A two-helix minibinder against an XRE family transcriptional regulator

The target, an XRE family transcriptional regulator from Bacillales, has the sequence: MKNFGETLKHLRNTHSLRQEDLAHQIGVSRSRINNYENGFSEPDLTTLLELSVFFDVSLDVLIGRTEVFEDETLHNTLVGVQRTYAALNEQQRELFCQRLDYFVKFLGDTIDELP

The starting binder has the sequence: SSSVERIVRFFDALGRQFMRPFARLYRRALRRAGGDRRERRRLRRRFPRIKRRLHRFARELKADIRRASQ

The two are predicted to dock like this:
């Protein structure tokens, strides 16, 4: 888990939480939060999932496997894509992805019209 | 079915989220133009056209999704 401790500290500060506040919300000790942030220990999968839900970020963002997103709105949109896709059958998934590709192309073309 | 309407609602929400960045870009471009009458006039013509394109696209996309689901 590269940069997990730095990411966790950043998310906690962005939400204006002290370490003990986050510990209370997640149901762990403050010393465990401190150890996570300083890279002295790694959380188990259950704790990672709880952090992912609490901060509303993907596991990939949390563990540093994806490129840095500067816009939380974009990240939340991508989560919405994944959730929608998962809820559909195969024919509906094909329709959804085709229309998403079309929408993305339309947006790109529209942005190119701006100076 | 309820799955089709889930797809329609997703794109409707996504379209609304996209309009805010466009409004910000337009306001920023107006500030950069300052007192340049020609540039401000150009911008005032372009933004309503883009806005109408986005609304038409959203309407046509929702209709297309519903037709494709029958």

The site is a mostly helical stretch of the target from T77 to P115. Its greasy surface includes V81, F96, L100, F103, F106 and L107, with the charged R99 and E113 alongside and L114 and P115 in a terminal loop. All structures and binding changes here are computed by a structure prediction model, not measured.

Each step makes swaps in the parent, the best design so far. Swapped residues belong to the binder, and the partners they touch belong to the target.

The first step is F10I+F11Y, in the binder's first helix. F10 lies against G80, V81, F96 and L100, and F11 against F96, R99, L100 and F103. Predicted binding is greatly reduced, and the model cannot place the variant reliably. Isoleucine covers less surface than a ring and tyrosine brings a hydroxyl into greasy surroundings, so either could be responsible.

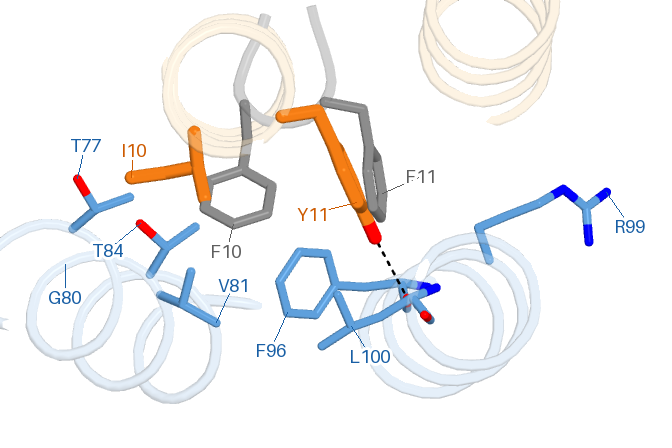
F10I+F11Y near target V81, F96, R99 and L100, with old side chains gray, new ones orange and target residues blue. Each close-up shows one of several predicted models, with close polar atoms joined by dashes; the text counts only contacts that most of the models share.

Next comes F22V+Y26F, farther along that helix. F22 touches T110 and L114, while Y26 has no steady partner. Predicted affinity rises, and this variant becomes the parent. V22 keeps L114, F26 reaches P115, and elsewhere F18 gains T110 and L54 gains F103. A smaller residue at 22 and a less polar ring at 26 may together let the target's tail settle closer.

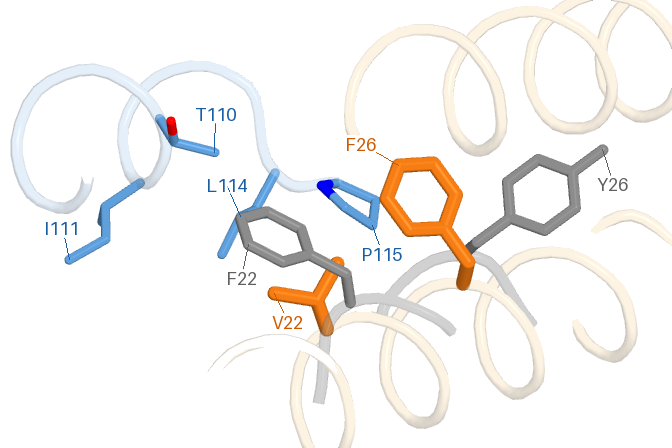
F22V+Y26F beside target T110, L114 and P115.

F10N+R46F replaces the ring on G80, V81, F96 and L100, along with a second-helix arginine that hydrogen bonds to the backbone of E113. The variant is predicted to bind far more weakly and has no dependable pose. Asparagine is probably costly to bury on this patch, and a phenylalanine side chain cannot supply the hydrogen bond.

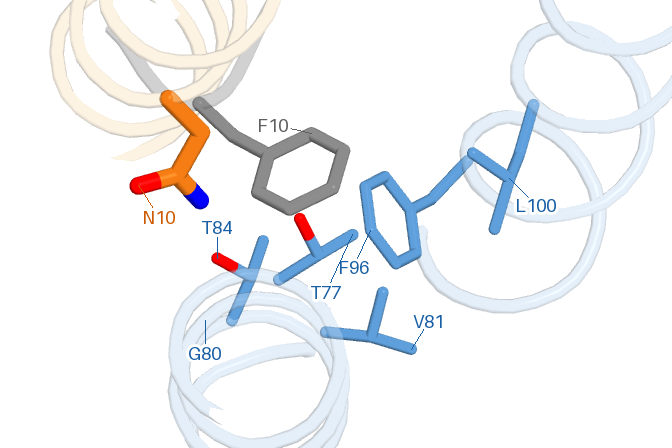
F10N, overlaid on the parent's pose, near target G80, V81, F96 and L100.

In R6V+F26W+R46N, the old residues touch T84 and A87, P115, and the E113 backbone, respectively. Predicted affinity falls. V6 keeps only T84, W26 finds no steady partner, and N46 merely brushes the tail. New contacts, including a salt bridge from R49 to E113, apparently fail to make up for these losses.

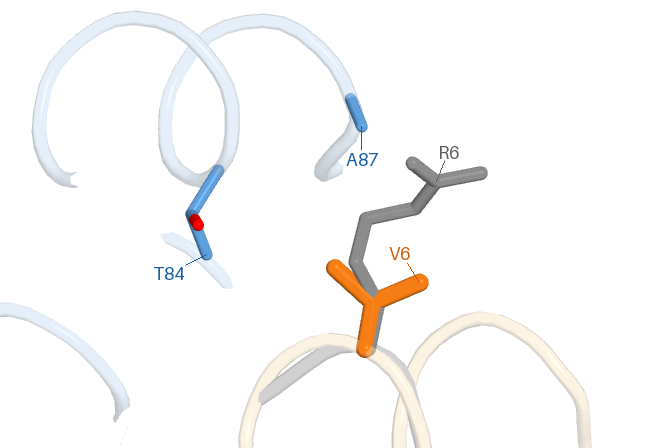
R6V beside target T84 and A87.

Q17V+F26Y changes a glutamine that hydrogen bonds to T77 and returns the ring on P115 to tyrosine. Predicted binding drops sharply, leaving the pose uncertain. Valine cannot make the hydrogen bond, and tyrosine had no steady contact in the starting design, though neither fact clearly explains so large a fall.

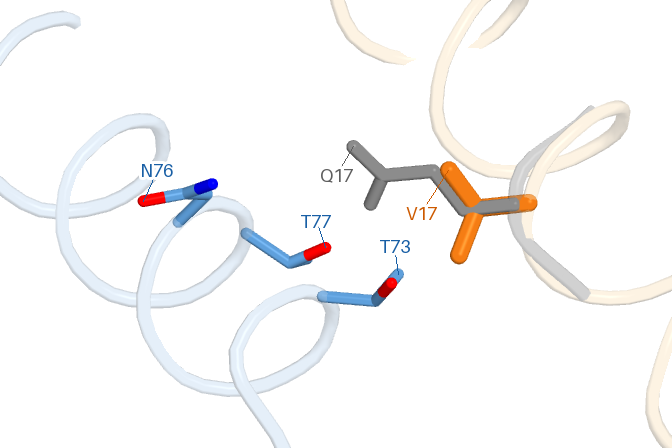
Q17V near target T73, N76 and T77.

F11L+F18L trims two first-helix rings, F11 on F96, R99, L100 and F103, and F18 on L107 and T110. The result is much weaker predicted binding, with no trustworthy placement. Leucine remains hydrophobic, so the likely trouble is lost size or flatness at one or both positions.

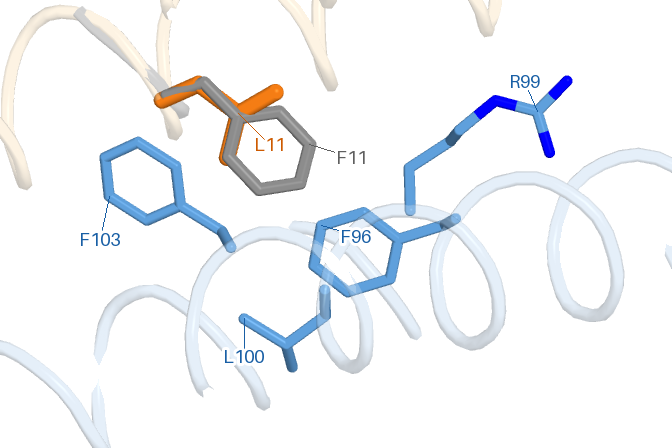
F11L, overlaid on the parent's pose, near target F96, R99, L100 and F103.

F10I+V22I again alters the ring beside G80 and V81, this time while enlarging the valine on L114. Predicted affinity falls steeply, and no convincing complex emerges. Both variants carrying F10I have now fared badly with different companions, which casts suspicion on that swap without isolating it.

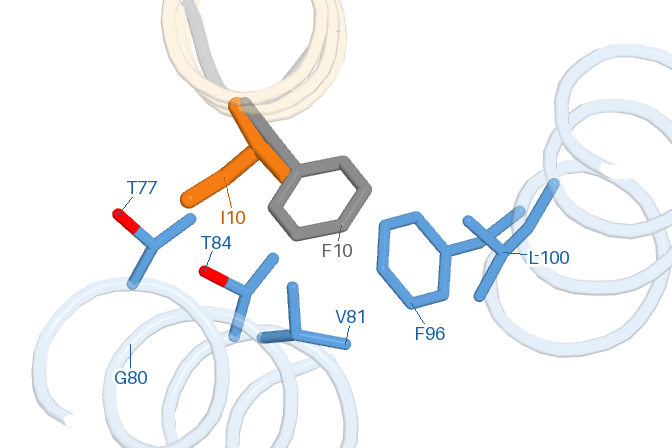
F10I near target G80, V81, F96 and L100.

L14R+A29I+F57L spans both helices. L14 touches F103, A29 touches P115, and F57 rests among Y102, F103 and F106. Predicted binding is severely reduced and the pose is unresolved. A charge beside F103, crowding at P115 and the loss of a ring from an aromatic cluster are all plausible causes.

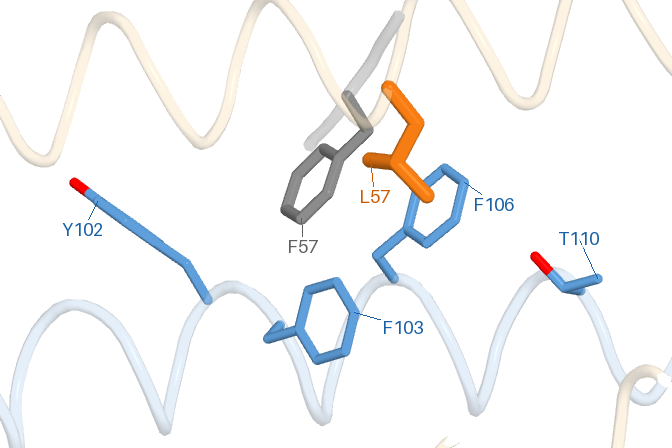
F57L, overlaid on the parent's pose, near target Y102, F103 and F106.

V22L+L54K changes the valine on L114 and a second-helix leucine on F103 and F106. This variant is predicted to bind much more weakly, with no secure placement. Burying lysine's charge against two phenylalanines is a likely penalty, although the larger residue at 22 may contribute.

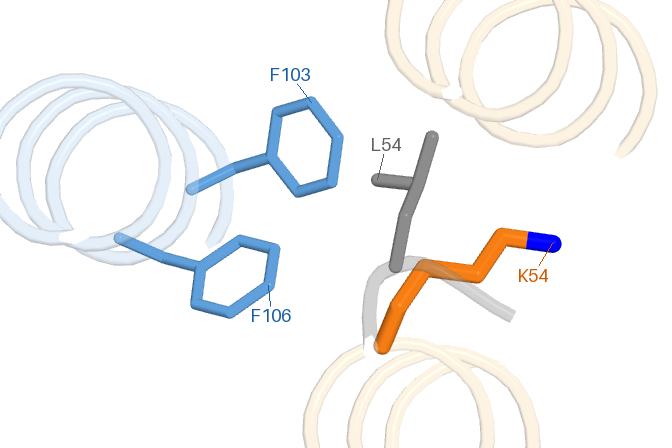
L54K beside target F103 and F106.

S3G+V4I acts at the start of the first helix, where S3 grazes A87, L88 and Q92 and V4 has no steady partner. Predicted binding is improved, and the variant takes over as parent. G3 lightly touches L88 and Q92, and I4 just reaches Q92 and L95. Meanwhile R6 loses T84 and Q17 loses its bond to T77, so the contacts do not explain the gain.

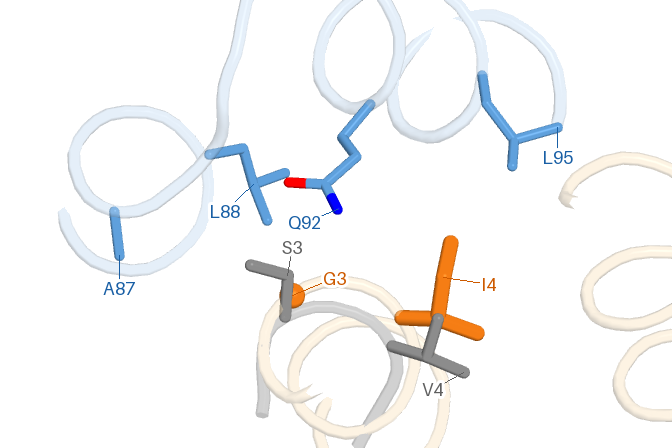
S3G+V4I near target A87, L88, Q92 and L95.

I7F+F57E replaces an isoleucine on L88 and F96 and the ring among Y102, F103 and F106. A large fall in predicted affinity follows, and the model settles on no pose. Glutamate is a poor chemical match for the aromatic cluster, and a ring may be too bulky at 7.

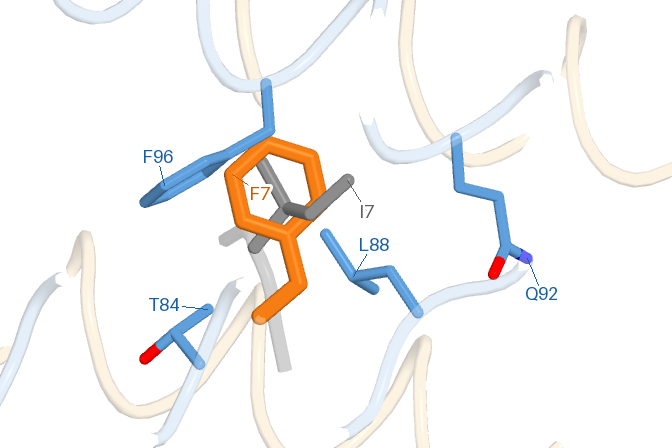
I7F near target T84, L88, Q92 and F96.

In S1K+F10L+F26H, the old serine hydrogen bonds to Q92, F10 covers G80, V81, T84, F96 and L100, and F26 meets P115. Predicted binding is greatly reduced. Neither K1 nor H26 holds a steady contact, and A29 loses P115. L10 keeps V81, T84 and F96 but loses G80 and L100, suggesting that leucine cannot span the hollow that phenylalanine fills.

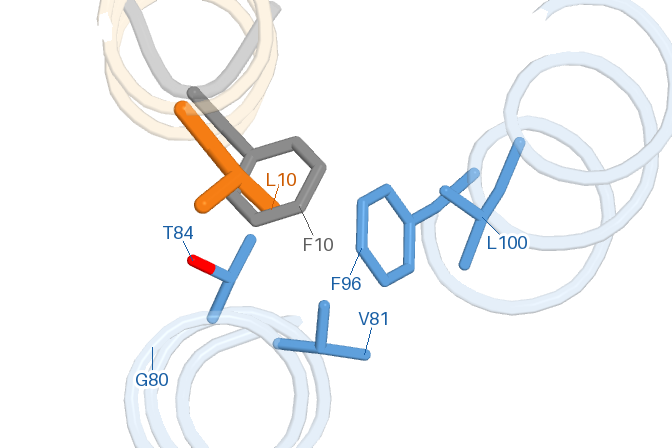
F10L near target G80, V81, T84, F96 and L100.

G3T+R53H+A68M changes a glycine grazing L88 and Q92, an arginine that lies on F106 and forms a salt bridge with E113, and an alanine on L95. The variant is predicted to bind far more weakly and cannot be positioned with confidence. Histidine, shorter and mostly neutral, probably forfeits the salt bridge, while the other swaps may crowd their neighbours.

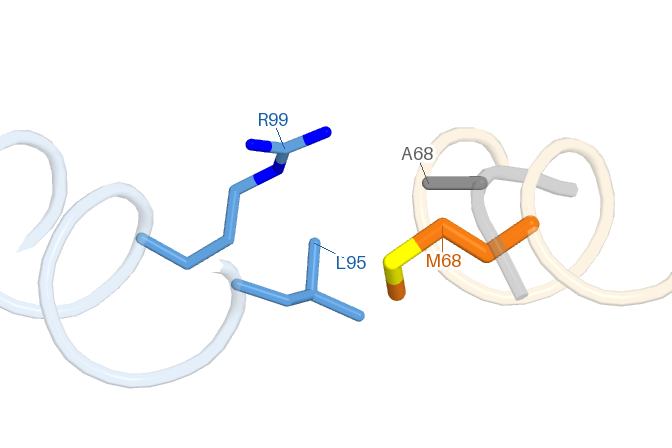
A68M, overlaid on the parent's pose, beside target L95 and R99.

F18W+I50H+L54W puts new rings at three positions. F18 touches L107, T110 and I111, I50 brushes T110, E113 and L114, and L54 touches F103 and F106. Predicted binding is essentially unchanged, so the parent stays. W18 meets T73, F103 and L107 and hydrogen bonds to T77. H50 contacts T110 and L114 and hydrogen bonds to E113, while W54 adds L107. The site seems to have room for these rings, but more contacts bring no clear benefit.

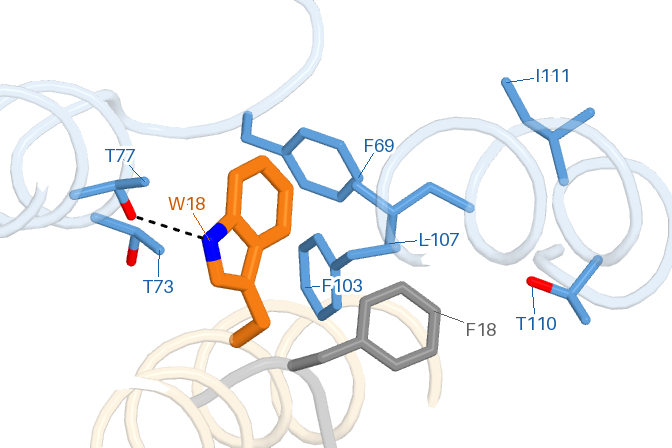
F18W near target T73, T77, F103, L107 and T110.

F10M+F18N+L25E alters the ring over G80, V81 and their neighbours, the ring on L107, T110 and I111, and a leucine skimming L114 and P115. Predicted affinity drops a long way, and the pose is unreliable. Flexible methionine may fill the hollow poorly, and the other swaps put polar groups against greasy partners.

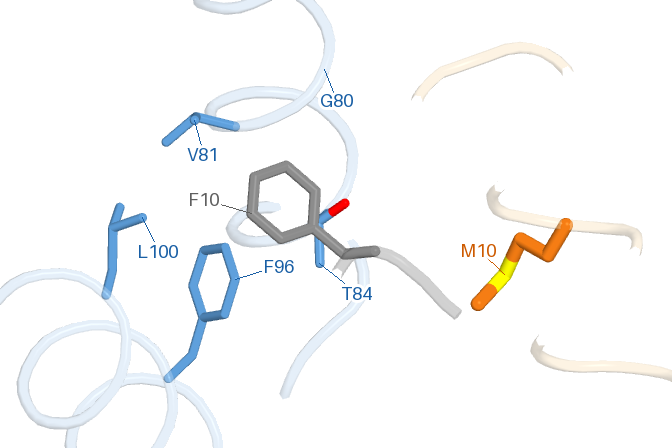
F10M, overlaid on the parent's pose, near target G80, V81, F96 and L100.

F18V+F47H shrinks the ring on L107, T110 and I111 and changes a second-helix residue with no steady partner. Predicted binding stays about level, and the parent is retained. V18 touches F103 and L107, while H47 makes no lasting contact. Position 18 apparently needs no ring, which points to F11L as the likelier cause of the fall with F11L+F18L.

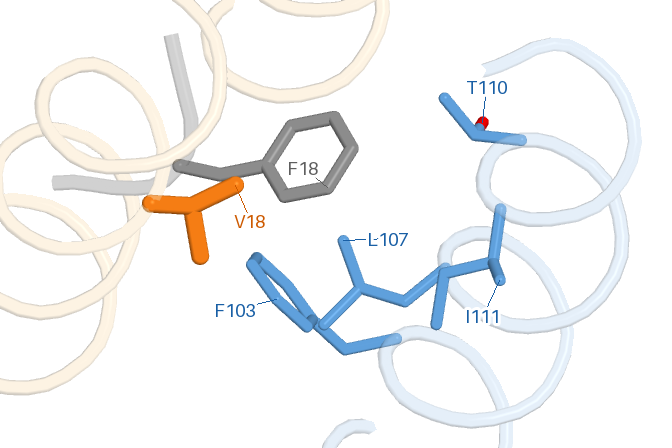
F18V near target F103, L107, T110 and I111.

G15T+L25I+L54I introduces three beta-branched residues. G15 grazes F103, L25 skims L114 and P115, and L54 touches F103 and F106. The variant is predicted to bind more tightly and becomes the parent. T15 still only grazes F103, but I25 sits firmly on L114 and P115, and I54 trades F103 for T110. F26 also gains L114, and L43 gains P115. A closer grip on the tail is a plausible reason, though no single swap can be credited.

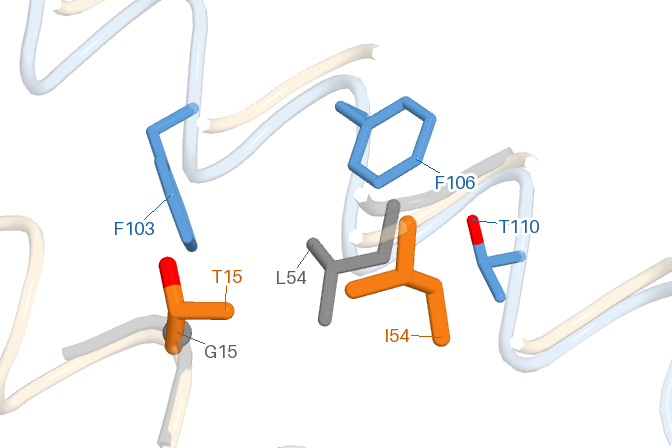
G15T+L54I near target F103, F106 and T110.

This variant is the best overall, with a confidently modelled interface and predicted binding far above that of the starting design. It carries S3G+V4I+G15T+F22V+L25I+Y26F+L54I, and its sequence is: SSGIERIVRFFDALTRQFMRPVARIFRRALRRAGGDRRERRRLRRRFPRIKRRIHRFARELKADIRRASQ

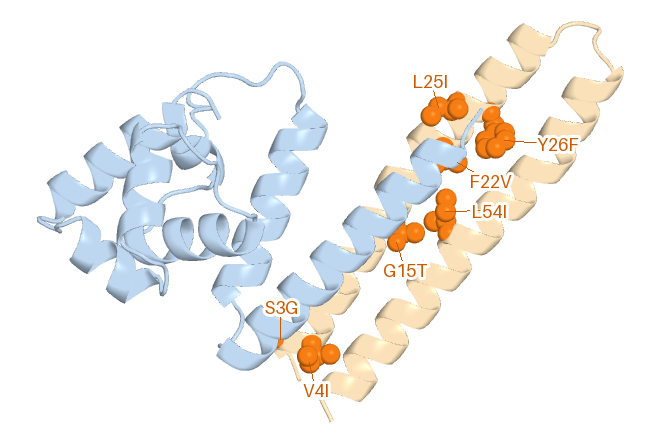
The whole final complex, with the target pale blue, the binder pale orange and side chains that differ from the start as orange spheres.

The predictions favor a binder with a hydrophobic core built on three phenylalanines: F10 over target G80, V81, F96 and L100, F11 against F96, L100 and F103, and F57 among Y102, F103 and F106. Every variant that replaces one of them has much weaker predicted binding, although each also carries other swaps. Binder I7, L14 and L61 extend this core with aliphatic side chains. Positions 18 and 54 seem to want hydrophobic character more than a particular size.

At the target's L114 and P115, the favored arrangement is a compact V22 with I25 and F26, and variants with tyrosine, tryptophan or histidine at 26 fare worse. Around the core, the best design keeps hydrogen bonds from S1 to Q92, Q17 to T77 and R46 to the E113 backbone, plus salt bridges from R53 to E113 and D64 to R99. The predictions argue against shrinking the three core rings, putting charged or strongly polar side chains on the greasy surface, or adding bulk merely to gain contacts.